Shaping a nanobody against an ABM domain-containing protein

A histidine on a helix of the target lies within reach of all three binding loops of the starting nanobody. The target is an ABM domain-containing protein from unclassified Paracoccaceae, possibly one domain of it, and the site spans both helical and strand residues. All structures and binding outcomes described here are computed, and none has been measured.

Target sequence: MFATFTDWSMDVPEEGVKTASEIWPEMQAAGALSMRIVKTDDTGARSMTMWPDEETAHRAIHAMRAKGAAKSGGEIIGSAMGTVLAEFD

Starting nanobody: QVQLQESGGGLVQAGGSLRLSCAASGSTYSIDLMGWYRQAPGKEREFVAGILFNGRTDYADSVKGRFTISRDNAKNTVYLQMNSLKPEDTAVYYCAVQREGDYRNIRRSVRNADYWGQGTQVTVSS

A model of the two together, with the target as the first chain:
């Protein structure tokens, strides 16, 4: 299990949800298992995508980030990714 | 395991132009950051330019307006168009890549590259 994170800056983070829903089918077809989008402040959002493995994530994530930025007009201001070390419920 | 193949270096007169290329291969991973450093004899390595997968760029002040970095994401290839070359541009130019780029600071991302090429010599005669 592998996770990718993208930090976005945009005027209205809630409007980024439309872009995410438009891109999600392509992300899912590329192997993404789930995606969550969190509003982090008035102009900030963080997306987290779960992938089955690192190779699947790396094949797709940079193109998906670029498409998301182009469609939403949002700016990418940070990113991270890594192997899931633990999950607690 | 990324392999970098640089090309396009050589000897050129001042005021001339060269185009460097660097292709990344040997990985199924996309490459987020691609860029260039250079090193002249007796000097420290100097950042030249960097470009992220989304097209965002940064340049050293000494080359801004004269050099243009670009990339072909389908080929995992970065280019450096060098115009108005000066003798001070004489150096070995190194291709550098980072799998996950630093969106806060492209120059730092190039400095912290995961892989480096062997370098290509650019010599600008007066």

Numbering is sequential along each chain and follows no antibody scheme. The histidine, target His62, meets Ser30 and Asp32 of the binder's CDR1, Phe53 of CDR2, and Arg99 and Glu100 of CDR3. Each variant is made from the incumbent, the best design so far, and compared with it.

For binder Thr28 to Pro, the model expects binding to hold. This CDR1 position only grazes target Glu55 and Arg59, before and after. Losing the hydroxyl and stiffening the backbone appear to matter little at the rim of the interface, and the starting design remains the incumbent.

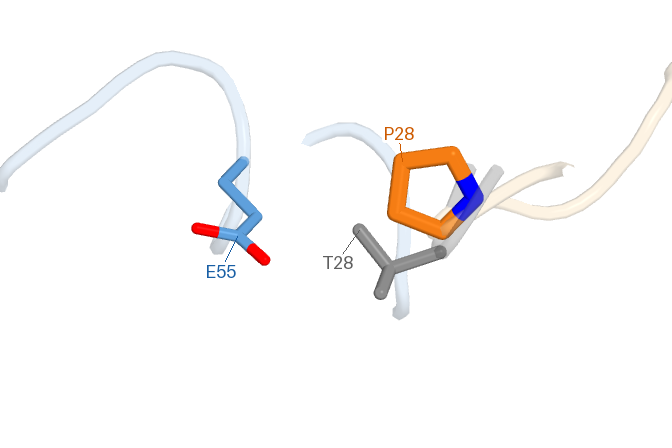
Thr28 to Pro beside target Glu55, with the old side chain in gray, the new one in orange and target residues in blue. The close-ups each come from a single predicted structure, whose polar contacts are dashed; the text counts only contacts that most of the models share.

On assessment, binder Tyr29 to Phe seems to hurt predicted binding severely. The CDR1 tyrosine rests against target Glu55 and His58, whereas the variant cannot be placed on the target with confidence. Only a hydroxyl is removed, and no hydrogen bond is seen from it, so the contacts do not explain the loss. Tyr29 stays.

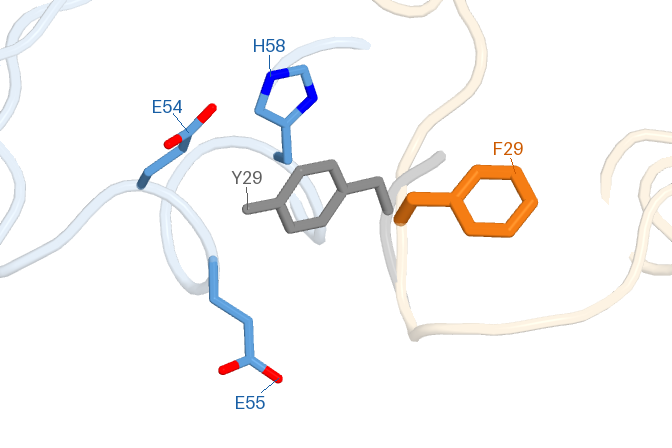
Tyr29 to Phe, laid onto the earlier design's pose, with target Glu54, Glu55 and His58.

Following binder Thr28 to Val, the modelled complex shows unchanged binding. Valine has threonine's shape with a methyl in place of the hydroxyl, and it turns a glancing touch on target Glu55 into packing. A nonpolar contact with a charged residue probably offers little, and the mutation is not kept.

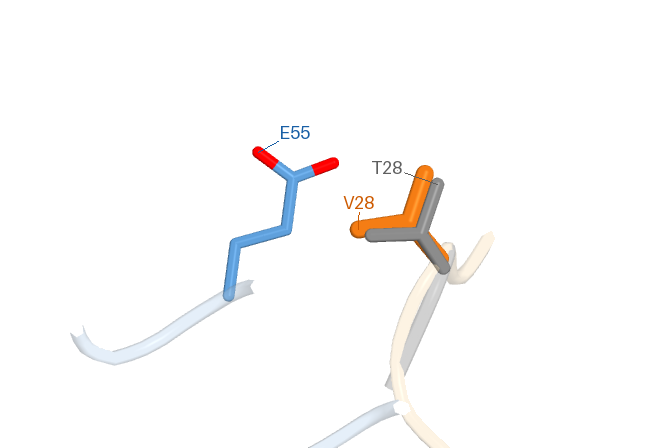
Thr28 to Val beside target Glu55.

For binder Arg99 to Thr, the model expects binding to stay level. This CDR3 residue hydrogen-bonds to target His62 through its backbone, which threonine does equally. The long, charged side chain therefore seems dispensable, but the incumbent stands.

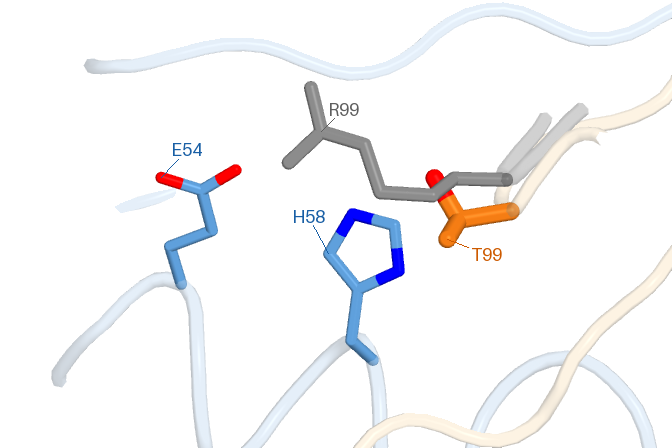
Arg99 to Thr with target Glu54 and His58.

Binder Asn54 to Arg appears to weaken predicted binding greatly. The CDR2 asparagine lies against target Ala66, while the arginine variant has no reliable pose. A long cation may be poorly suited to a small nonpolar patch close to target Arg65 and the binder's own Arg56. The mutation is discarded.

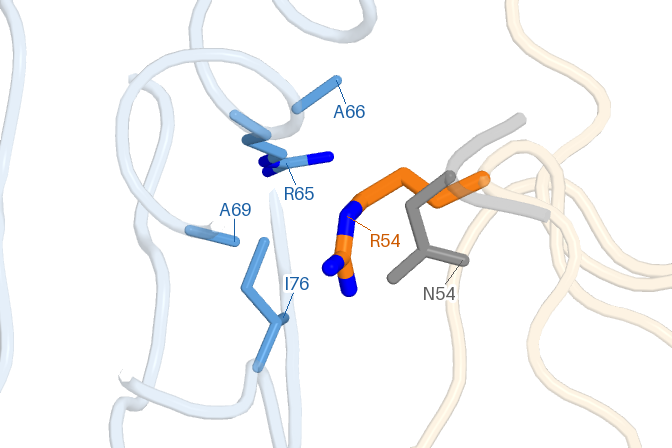
Asn54 to Arg with target Arg65, Ala66, Ala69 and Ile76.

With binder Thr28 to Ile, computed binding is about the same. Like valine, isoleucine packs against target Glu55, where threonine hardly reaches. Its extra bulk brings no evident benefit, which supports reading this position as peripheral, and threonine is retained.

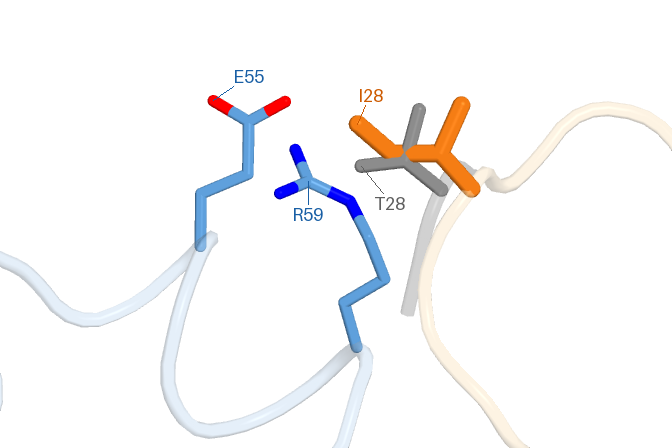
Thr28 to Ile with target Glu55 and Arg59.

For binder Phe53 to Tyr, the model expects no real change in binding. Either ring at this CDR2 position covers target His62, Ala63 and Ala66. The added hydroxyl finds no partner on the target, so the shared ring probably does the work. Phe53 is kept.

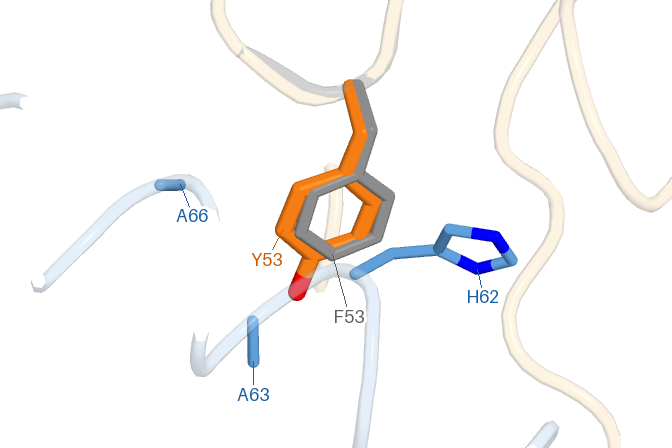
Phe53 to Tyr with target His62, Ala63 and Ala66.

Binder Arg99 to Phe seems to help predicted binding. The backbone hydrogen bond to target His62 persists and no new contact appears, so the contacts leave the gain unexplained. Removal of the charge is unlikely to be the whole reason, because threonine removes it too without benefit. The ring may instead help to support the loop. This variant becomes the incumbent.

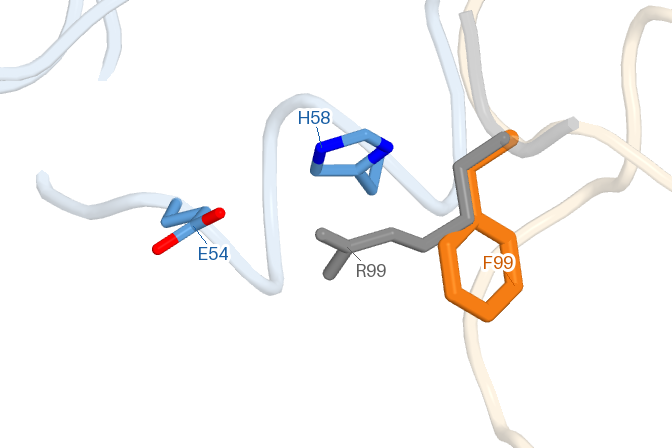
Arg99 to Phe with target Glu54 and His58.

Following binder Asn54 to Tyr, the complex shows much improved predicted binding. Asparagine reaches only target Ala66, but tyrosine packs against Ala66, Ala69, Glu75 and Ile76, and hydrogen-bonds to Glu75 and the backbone of Ile76. It thus spans helix and strand, plausibly because the ring suits the small alanines while the polar tip suits the strand. Elsewhere, binder Tyr103 gains a hydrogen bond to target Arg65, and binder Thr28 loses one that it makes to target Glu55 in the Phe99 design. The new incumbent carries both Tyr54 and Phe99.

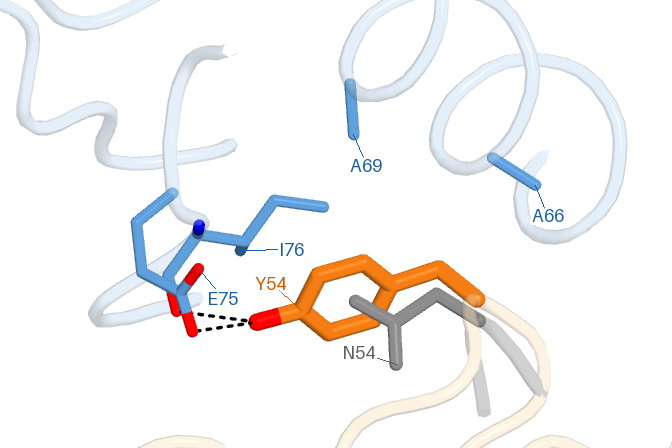
Asn54 to Tyr with target Ala66, Ala69, Glu75 and Ile76.

For binder Tyr29 to Phe, now made in this background, the model expects binding to hold. Both rings lie against target Glu54, Glu55 and His58. The same mutation is very damaging in the starting design, so the hydroxyl cannot be a general requirement, and an interface better anchored elsewhere may simply be more forgiving. The incumbent keeps Tyr29.

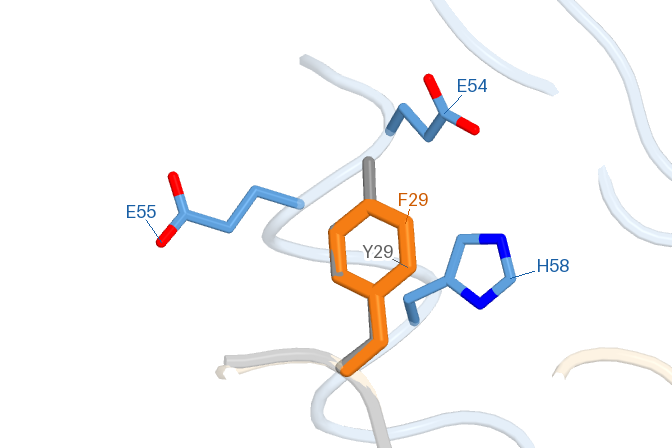
Tyr29 to Phe with target Glu54, Glu55 and His58.

Binder Asp32 to Pro appears to reduce predicted binding sharply. The CDR1 aspartate both packs against target His62 and hydrogen-bonds to it, whereas proline keeps only the packing. Binder Ser30 also loses its hydrogen bonds to the backbone of target His58, and binder Tyr29 leaves target Glu55. New contacts with His62, packing from binder Ser30 and Tyr54 and a hydrogen bond from the latter, do not compensate. Proline probably distorts the loop as well as removing a polar partner, and it is rejected.

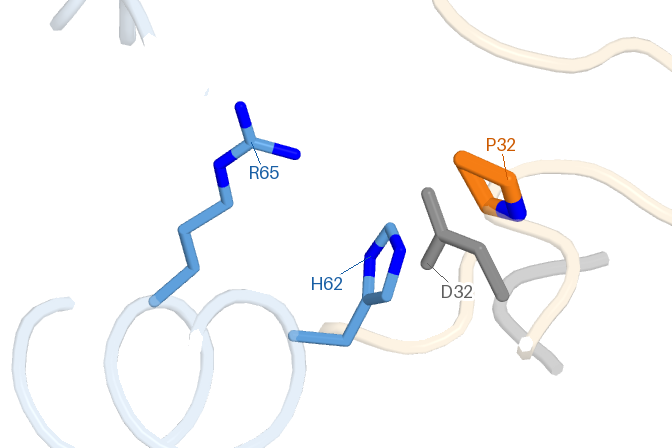
Asp32 to Pro with target His62 and Arg65.

After binder Asp32 to Tyr, modelled binding is heavily impaired. No dependable pose emerges to replace the aspartate's close contact with target His62. Together with proline, this suggests a need for a short, polar and perhaps acidic side chain beside the histidine. Asp32 remains.

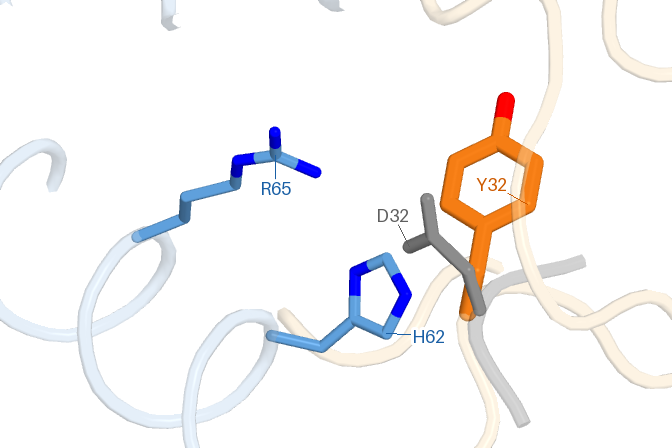
Asp32 to Tyr with target His62 and Arg65.

For binder Tyr103 to Arg, the model expects binding to fall steeply. This CDR3 tyrosine hydrogen-bonds to target Arg65 and lies across Arg65, Ile76, Gly78 and Ser79, while the variant is not confidently docked. A ring can sit close to a strand where glycine leaves it open. Arginine would give up that fit and bring a like charge to Arg65, and it is not adopted.

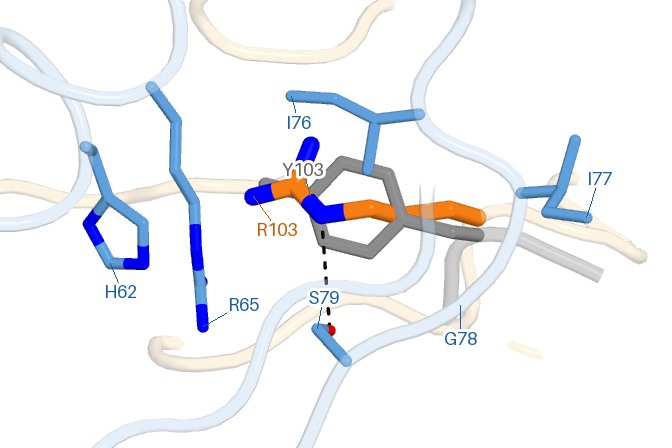
Tyr103 to Arg with target His62, Arg65, Ile76, Ile77, Gly78 and Ser79.

Binder Tyr54 to Lys seems to damage predicted binding badly. The tyrosine links target Ala66 and Ala69 to Glu75 and Ile76, and without it the model finds no convincing placement. Lysine might in principle pair with Glu75, but binder Arg56 already does so. As with arginine at this position, a flexible cation appears unsuitable, and Tyr54 stays.

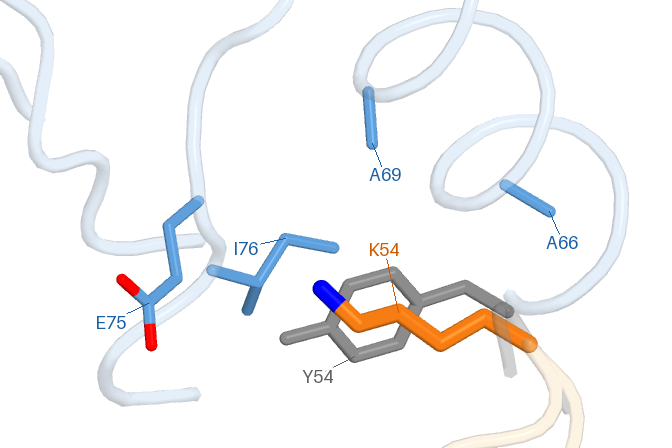
Tyr54 to Lys with target Ala66, Ala69, Glu75 and Ile76.

Following binder Phe53 to Gly, the computed complex shows far weaker binding. The ring's cover over target His62, Ala63 and Ala66 shrinks to a faint touch on Ala66. Since tyrosine is tolerated here, the likely cause is lost aromatic packing, perhaps compounded by a looser loop. The incumbent is unchanged.

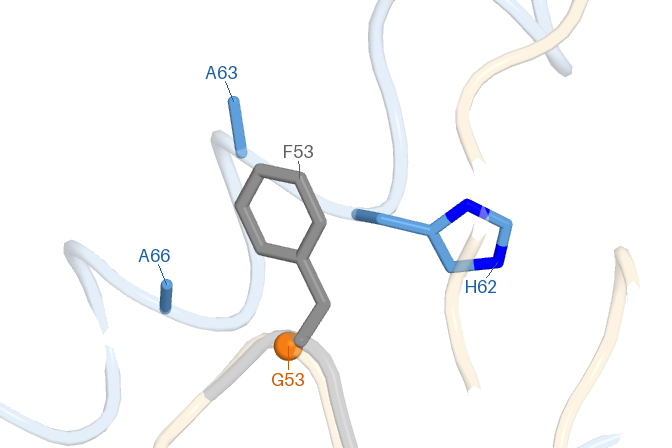
Phe53 to Gly with target His62, Ala63 and Ala66.

For binder Tyr29 to Ala, the model expects binding to fall. Alanine still meets target His58 but no longer reaches Glu54 or Glu55, and a new hydrogen bond from the backbone of binder Ser30 to target His62 does not make up the difference. In this background the ring seems to matter more than its hydroxyl. Tyr29 is retained.

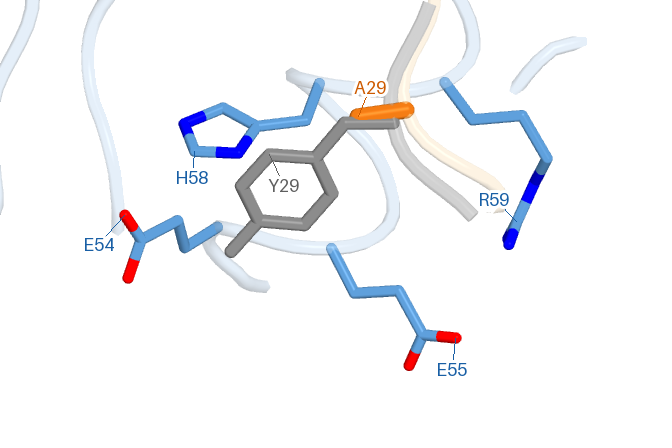
Tyr29 to Ala with target Glu54, Glu55, His58 and Arg59.

The best design overall carries Asn54 to Tyr and Arg99 to Phe. It is predicted to bind far better than the starting nanobody, although its interface is modelled with only moderate confidence.

Final nanobody: QVQLQESGGGLVQAGGSLRLSCAASGSTYSIDLMGWYRQAPGKEREFVAGILFYGRTDYADSVKGRFTISRDNAKNTVYLQMNSLKPEDTAVYYCAVQFEGDYRNIRRSVRNADYWGQGTQVTVSS

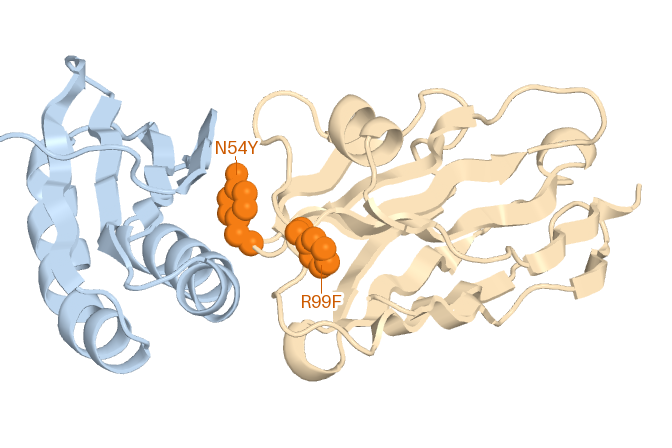
The whole final complex, with the target in pale blue, the binder in pale orange and the side chains that differ from the start as orange spheres.

The predictions favor a binder that gives target His62 polar partners and covers the surrounding surface with aromatic rings. At the histidine, they favor Asp32, with Phe or Tyr at binder position 53 extending over the target's helical alanines. Tyr54 and Tyr103 bridge helix and strand through both packing and hydrogen bonds. Binder position 29 does best with a ring, most safely tyrosine, and position 99 with phenylalanine, while position 28 tolerates every residue tried. Binder Ser30 also hydrogen-bonds to the helix, and binder Arg56 and Glu100 form salt bridges with target Glu75 and Arg65 respectively, though none of these is tested by mutation. The predictions disfavor long cations at binder positions 54 and 103, proline or tyrosine at 32, and removal of the ring at 29 or 53.